# Reading a nanobody interface through its mutants

The target is a cytosolic fatty-acid binding proteins domain-containing protein from Elasmobranchii.

Target sequence: MVSVYQLSKMNFTGKYTFECDENYEQFMKALGVPDDAIERGKTLKFDTEIVQNGNEFTWSQIYPCHTTTNTFIVGQESEIETLNCDKVKVTVNQDGGKLLMNFPKYIHTATIEGGKLVENSVCDGITLKRFHKKTV

Starting nanobody, numbered sequentially rather than by an antibody scheme: DVQLVESGGGLVQAGGSLRLSCAASGFTISDYNMYWGRQAPGKGREWVSGIYLLFDDPAYASSVKGRFTISRDNAKNTLYLQMNNLKPEDTALYYCARFSGSAGDGYYWGQGTQVTVSS

This is the structural model for those sequences.
């Protein structure tokens, strides 16, 4: 029941660089990610570029060998690539200043806290928390 | 519908080689992480090898590293596992898998192809 006024106050637009995380290994194990991929991912650096125009988002994650770009409209079903590289149909919703996504295996939220992009993913009671510093 | 069909298994003597194939339909294999797993009699499934979107190099379980090679042919939408210097402990039902956010255990699996290595 978040109002149109609350949607217009969110501003995710910017470039972000991955800073740190919490519970990465435990979370990826809960998702069933193989140990080798988990180990390699511990040092993986990536950038995030977000363009927000009202309730429409273009959200890119730029890895050394791959770029994921998701375009979605809050409240409308979109195809989105998950943390474990699946493509699923999901509706991105807003709850206050947070974006909320209910993926089949985990619940994901994204928000701006203290100028940083903060993401939470919860699977089986394990929360992966990721912090991204804004660079422009 | 997502389908994965494995083939190429059989009976082989220790030290021999086999090439497994996994024909995929209902999706484009170059868009997903793809895996080989195996299940020996009376044991759970174990991860064997993976080919990833985020990394250049494939990954292998330590027990098969240097002996097995995963690859894919995007034009044929087919995943492969070249298995060399086979050992009796490699005897298992071999499955290819694609990650799925909606499947019960998080993967689509094929029916498997049997590899039996005689000493």
């Amino acid at each position: 029941m978040v109002s149109v006024y609350q949607l217009s106050k969110m501003n995710f637009t910017g470039k972000y660089t991955f800073e740190c995380d919490e519970n990465y290994e435990q979370f990826m194990k809960a998702l069933g990610v193989p140990d080798d991929a988990i180990e390699r991912g511990k040092t993986l650096k990536f950038d995030t570029e977000i363009v927000q125009n009202g309730n429409e988002f273009t959200w890119s994650q730029i890895y050394p060998c791959h770029t994921t770009t998701n375009t979605f409209i809050v409240g409308q079903e979109s195809e989105i690539e998950t943390l474990n590289c699946d493509k699923v149909k999901v509706t991105v919703n807003q709850d206050g200043g947070k974006l909320l996504m209910n993926f089949p295996k985990y619940i994901h939220t994204a928000t701006i806290e203290g100028g940083k992009l903060v993401e939470n993913s919860v699977c089986d009671g394990i929360t992966l928390k990721r912090f991204h510093k804004k660079t422009v | 519908d997502v389908q994965l069909v494995e083939s190429g298994g059989g009976l082989v003597q220790a030290g021999g080689s086999l090439r497994l194939s996994c024909a995929a339909s209902g999706f484009t294999i170059s868009d997903y992480n793809m895996y080989w797993g195996r299940q020996a009699p009376g044991k759970g499934r174990e991860w064997v090898s993976g080919i990833y979107l985020l990394f250049d190099d494939p990954a292998y379980a330590s027990s098969v590293k240097g002996r097995f090679t995963i690859s894919r042919d995007n034009a044929k939408n087919t995943l492969y596992l070249q298995m060399n210097n086979l050992k009796p402990e490699d005897t298992a039902l071999y499955y290819c898998a694609r990650f799925s956010g909606s499947a019960g255990d998080g993967y689509y699996w094929g029916q498997g192809t049997q590899v039996t290595v005689s000493s």

All structures and binding effects here are computed predictions, not measurements.

## 1. L54M and D56Y

In the binder's CDR2, L54 rests against target Y63, H66 and C85, and D56 against target C65. Do L54M and D56Y help, hurt or make no difference?

They are predicted to hurt, so the starting design remains the template, the best design so far. The mutant cannot be placed reliably on the target. Flexible methionine or bulky tyrosine may fit this patch poorly.

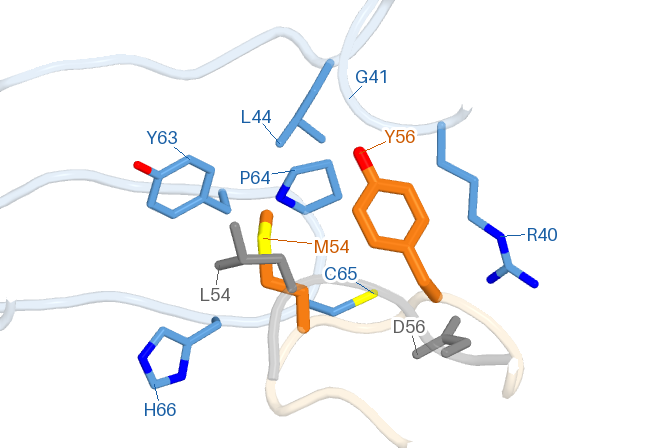
L54M and D56Y overlaid on the template's pose near target Y63, C65 and H66, with old side chains gray, new ones orange and target residues blue. Each close-up shows one of several predicted models, with close polar atoms joined by dashes; the discussion ignores those that don't recur across predictions.

## 2. D31Y, R98N and F99Q

Binder D31 and R98 form salt bridges with target K87 and D86 respectively, while binder F99 lies against target N84 and D86. Are D31Y, R98N and F99Q worth making?

Probably not: binding is predicted to fall, and the template stays. No dependable pose emerges, but removing two paired charges and an aromatic ring is a plausible cause.

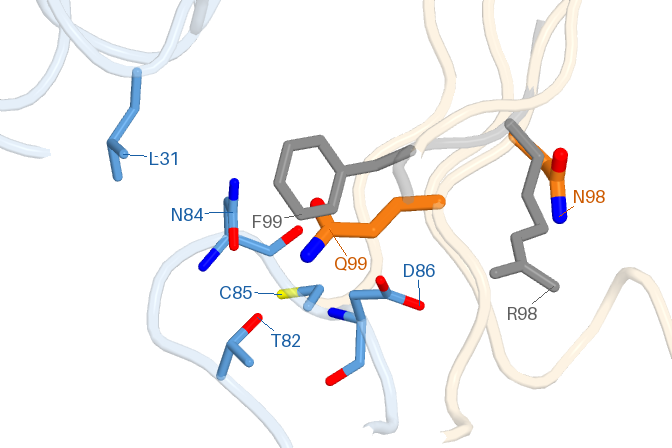
R98N and F99Q overlaid on the template's pose near target N84, C85 and D86.

## 3. F99Y

The ring of F99, in the binder's CDR3, contacts target N84 and D86. How does F99Y change affinity?

It is predicted to raise it, and this mutant becomes the template. Tyrosine keeps both contacts and adds a hydrogen bond to target N84, although binder L54 loses touch with target C85. A ring with a hydroxyl probably suits these polar neighbors.

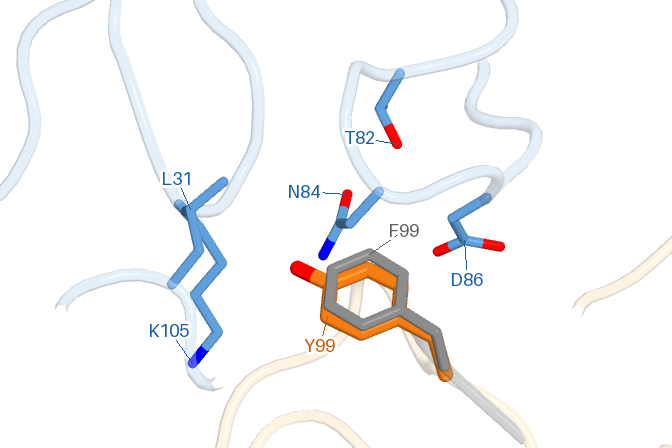
F99Y beside target T82, N84 and D86.

## 4. D56E, Y99F and G101S

Binder D56 touches target C65, binder Y99 hydrogen-bonds to target N84, and binder G101 has a backbone hydrogen bond to target D86. Are D56E, Y99F and G101S deleterious to binding?

No, they are predicted to be advantageous, and all three enter the template. E56 only grazes target C65, and F99 gives up its hydrogen bond, resting against target L31 and N84. S101 keeps the backbone bond, adds hydrogen bonds to target N84 and D86, and touches target P104. These may outweigh the lost bond, though no substitution is isolated.

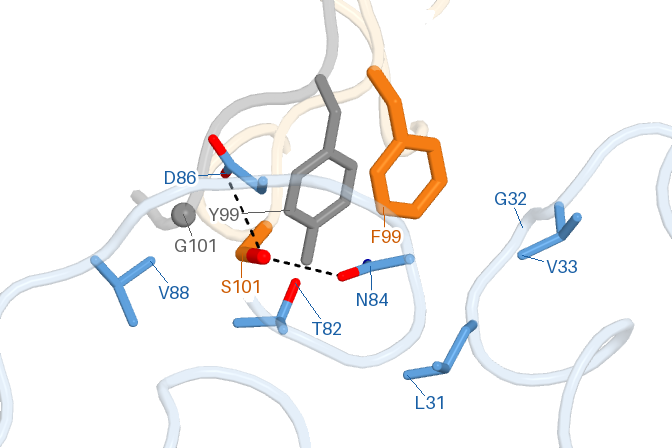
Y99F and G101S near target L31, N84 and D86.

## 5. P58D and S101R

Binder P58 makes a backbone hydrogen bond to target R40, while binder S101 bonds to target N84 and D86. How do P58D and S101R rate: helpful, harmful or neutral?

Very harmful, by prediction, so neither is kept. The mutant has no reliable pose. Arginine may be too large for serine's place, and losing proline may loosen CDR2.

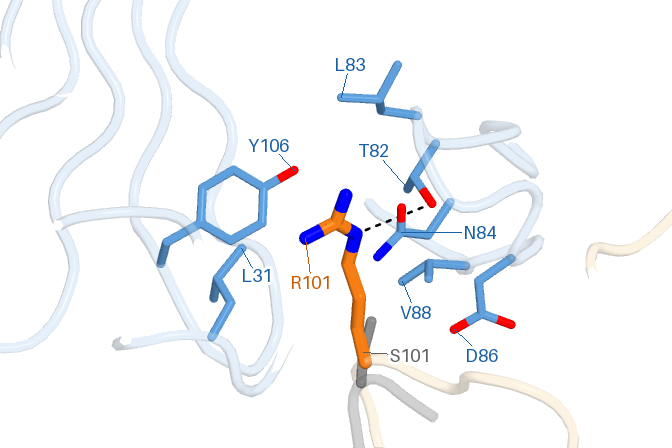
S101R near target N84, D86 and V88.

## 6. P58G

Binder P58 holds target R40 through a backbone hydrogen bond. Is P58G worth a try?

Probably not, as weaker binding is expected, and the template is unchanged. G58 barely reaches target R40, although binder E56 settles against target C65. In this template, flexible glycine may let the backbone drift from its partner.

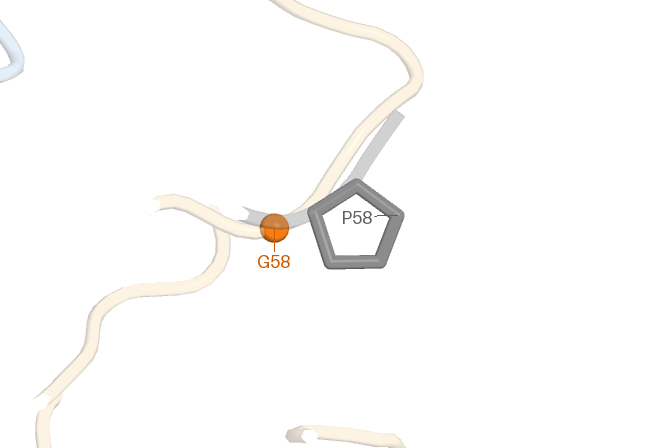
P58G, with no target residue near enough to draw.

## 7. L54Y and F55D

Binder L54 leans on target Y63 and H66, and binder F55 on target R40 and L44. What do L54Y and F55D do to affinity?

They are predicted to lower it sharply and are dropped. With no trustworthy pose, the reason is an inference: aspartate puts a charge where a ring covered hydrophobic target L44, and tyrosine may crowd leucine's site.

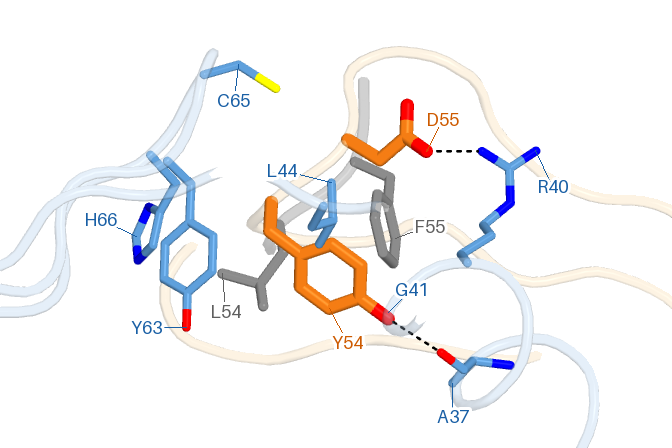
L54Y and F55D near target R40, L44, Y63 and H66.

## 8. D31A, E56W and D57Y

Binder D31 pairs with target K87, binder E56 brushes target C65, and binder D57 has a backbone hydrogen bond to target R40. Do D31A, E56W and D57Y damage binding?

Yes, a large loss is predicted, and the template stands. No convincing complex emerges. The mutant sheds three negative charges, two of them beside positive target residues, and its two new rings may be hard to accommodate.

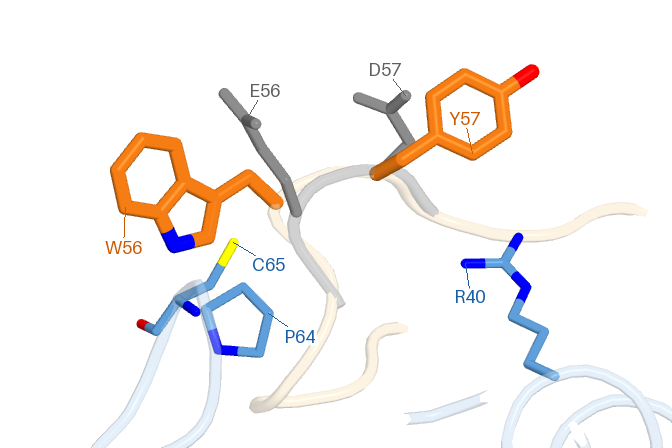
E56W and D57Y overlaid on the template's pose near target R40, P64 and C65.

## 9. P58G and F99Y

Binder P58 has its backbone bond to target R40, and binder F99 sits against target L31 and N84. Do P58G and F99Y together help, hurt or change nothing?

They are predicted to help greatly, making this the new template. The pose shifts: G58 keeps the bond to target R40, and Y99 lies against target D86 and V88. Binder N33 gains a hydrogen bond to the backbone of target N84, while binder D31 trades its salt bridge to target K87 for a backbone bond. Binder Y32 and Y35 let go of target D86 and P34 respectively.

Since P58G alone is unfavorable, its effect may depend on context, with a looser CDR2 accommodating a pose that tyrosine favors. F99Y is not tried alone on the same template, so it could also supply the whole gain.

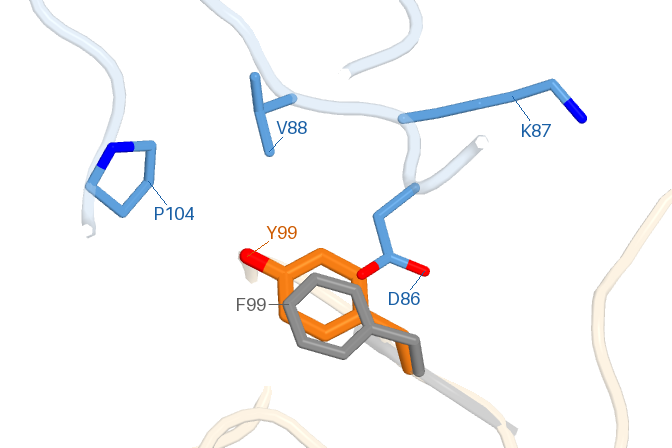
F99Y near target D86, K87 and V88, with the old binder overlaid on the new pose.

## 10. L54K, E56P and S102E

Binder L54 now nestles among target L44, Y63, H66 and C85. Binder E56 touches target C65, and binder S102 has no steady partner. Would L54K, E56P and S102E pay off?

Probably not: predicted binding falls steeply, and the template stays. In a shifted pose, K54 hydrogen-bonds to target Y63 and the L83 backbone, P56 still touches target C65, and E102 skims target D86, V88 and P104. Binder D31 and N33 lose their hydrogen bonds. Placing lysine's charge in a largely hydrophobic patch may cost more than its new bonds return.

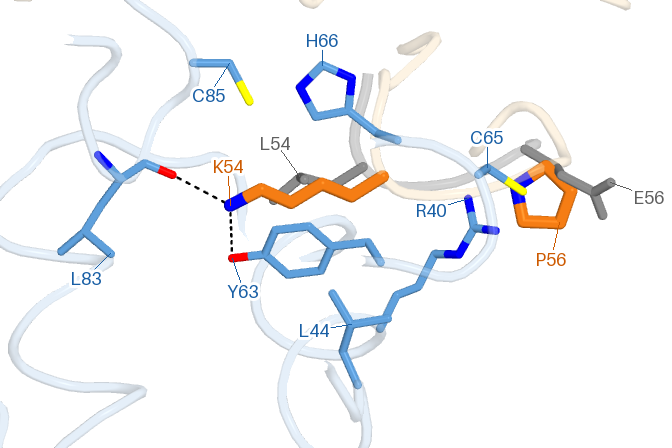
L54K and E56P near target L44, Y63, C65 and L83.

## 11. L53I

Binder L53 fits against target H66 and C85. How does L53I affect affinity?

A large drop is predicted, so leucine stays. I53 loses target C85 and only grazes target H66 and E81. Other contacts rearrange, with binder D31 losing its bond to target K87 and binder Y99 leaving target V88. The two side chains are the same size, so shape is the likely cause: isoleucine branches closer to the backbone.

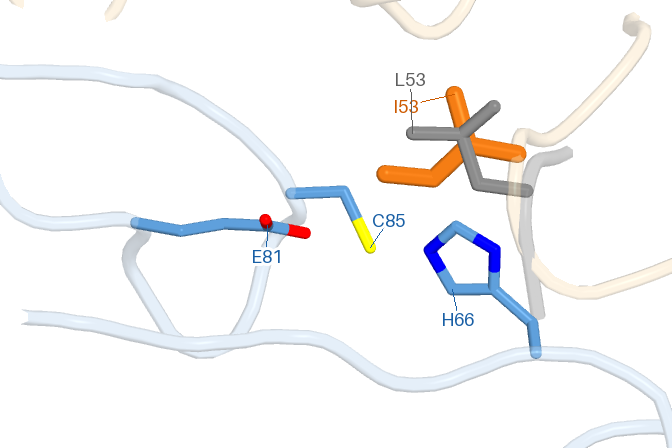
L53I beside target H66, E81 and C85.

## 12. G58Y

Binder G58 contributes a backbone hydrogen bond to target R40. Is G58Y deleterious?

Yes, it is predicted to be strongly so, and glycine is retained. The mutant cannot be positioned with confidence, so contacts do not explain the result. A bulky ring here might disturb the shape of CDR2 itself.

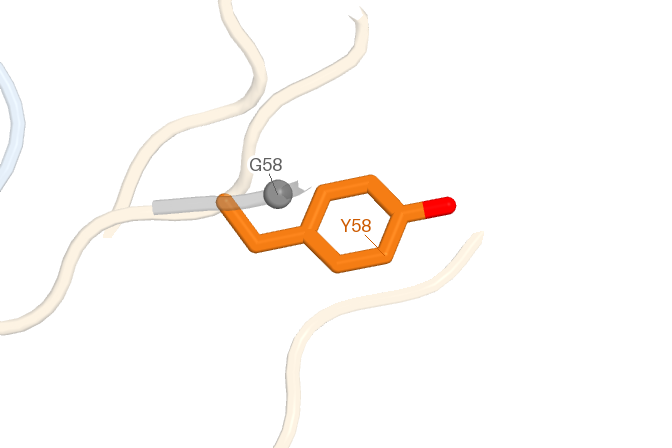
G58Y, with no target residue close enough to show.

## 13. Y32W and G58D

Binder Y32 rests on target K87, and binder G58 bonds to target R40. Are Y32W and G58D helpful, harmful or neutral?

They are modelled as harmful and are not carried forward. W32 contacts target D86 and K87, and D58 preserves the backbone bond. However, the pose shifts, breaking the salt bridge from binder D57 to target R40 and separating binder L54 from target L44. Those losses may outweigh the added contacts.

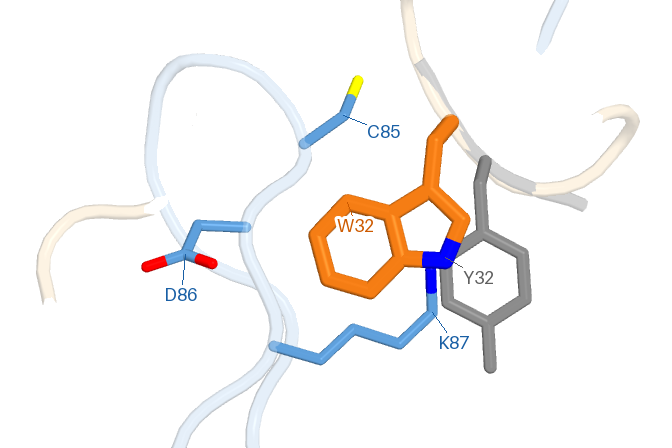
Y32W beside target C85, D86 and K87.

## 14. D57E and S101G

Binder D57 forms a salt bridge with target R40, and binder S101 touches target V88. Are D57E and S101G worthwhile?

Probably not: much weaker binding is expected, and the template holds. No reliable pose is found. Glutamate keeps the charge but may be too long for the salt bridge, while glycine removes serine's side-chain contact.

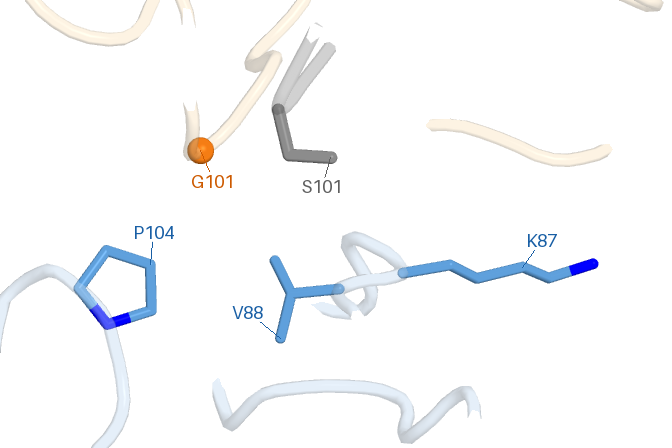
S101G near target K87, V88 and P104.

## 15. D31R, L54W and S101M

Binder D31 has a backbone bond to target K87, binder L54 contacts target L44, Y63, H66 and C85, and binder S101 meets target V88. How do D31R, L54W and S101M change affinity?

They are predicted to lower it greatly, and none is kept. W54 additionally reaches target N84, and M101 spreads across target T82, V88, P104, K105 and Y106. R31 keeps the backbone bond but brings a like charge close to target K87. The pose shifts, and binder D57 loses its salt bridge. Repulsion and extra bulk probably cost more than the broader packing earns.

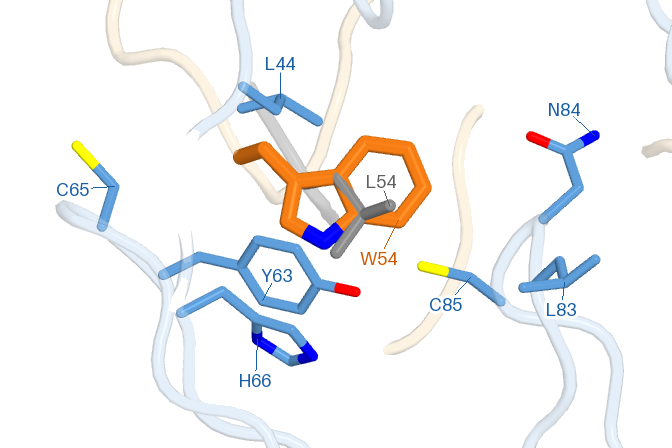
L54W among target L44, Y63, H66, N84 and C85.

## What this target wants from a binder

The best design overall is mutant 9, which is predicted to bind far better than the start and differs from it by D56E, P58G, F99Y and G101S.

Its sequence: DVQLVESGGGLVQAGGSLRLSCAASGFTISDYNMYWGRQAPGKGREWVSGIYLLFEDGAYASSVKGRFTISRDNAKNTLYLQMNNLKPEDTALYYCARYSSSAGDGYYWGQGTQVTVSS

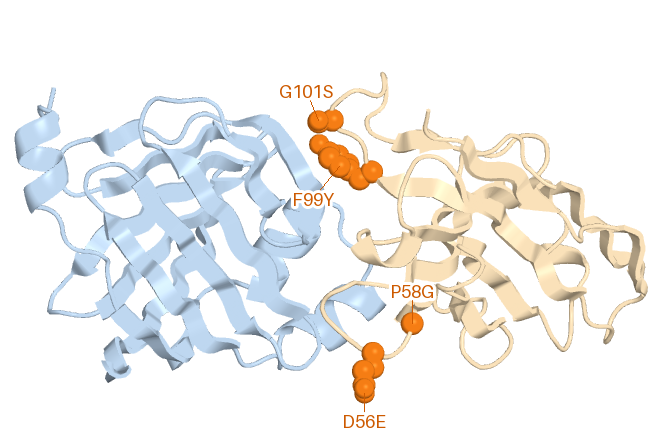
The final complex, with the target pale blue, the binder pale orange and side chains that differ from the start as orange spheres.

The predictions favor a closely fitted hydrophobic center in CDR2. Binder L53 and L54 together cover target L44, Y63, H66 and C85, while binder F55 lies on target A37 and R40. Beside them, they favor acidic side chains, with binder E56 against target C65 and binder D57 paired with target R40. Binder position 58 bonds through its backbone, and glycine does well there when accompanied by Y99. Framework residues Y60 and K65 of the binder add bonds to target D36.

Along target N84 to V88, the predictions favor an aromatic ring at binder 99, preferably tyrosine, and a small polar serine at 101, supported by hydrogen bonds from binder D31 and N33.

The clearest things to avoid in the binder are isoleucine at 53 and tyrosine at 58, each tested alone. Combined substitutions also argue, less directly, against charge or extra bulk at 54, aspartate at 55, replacing D57, long side chains at 101 and a positive charge facing target K87.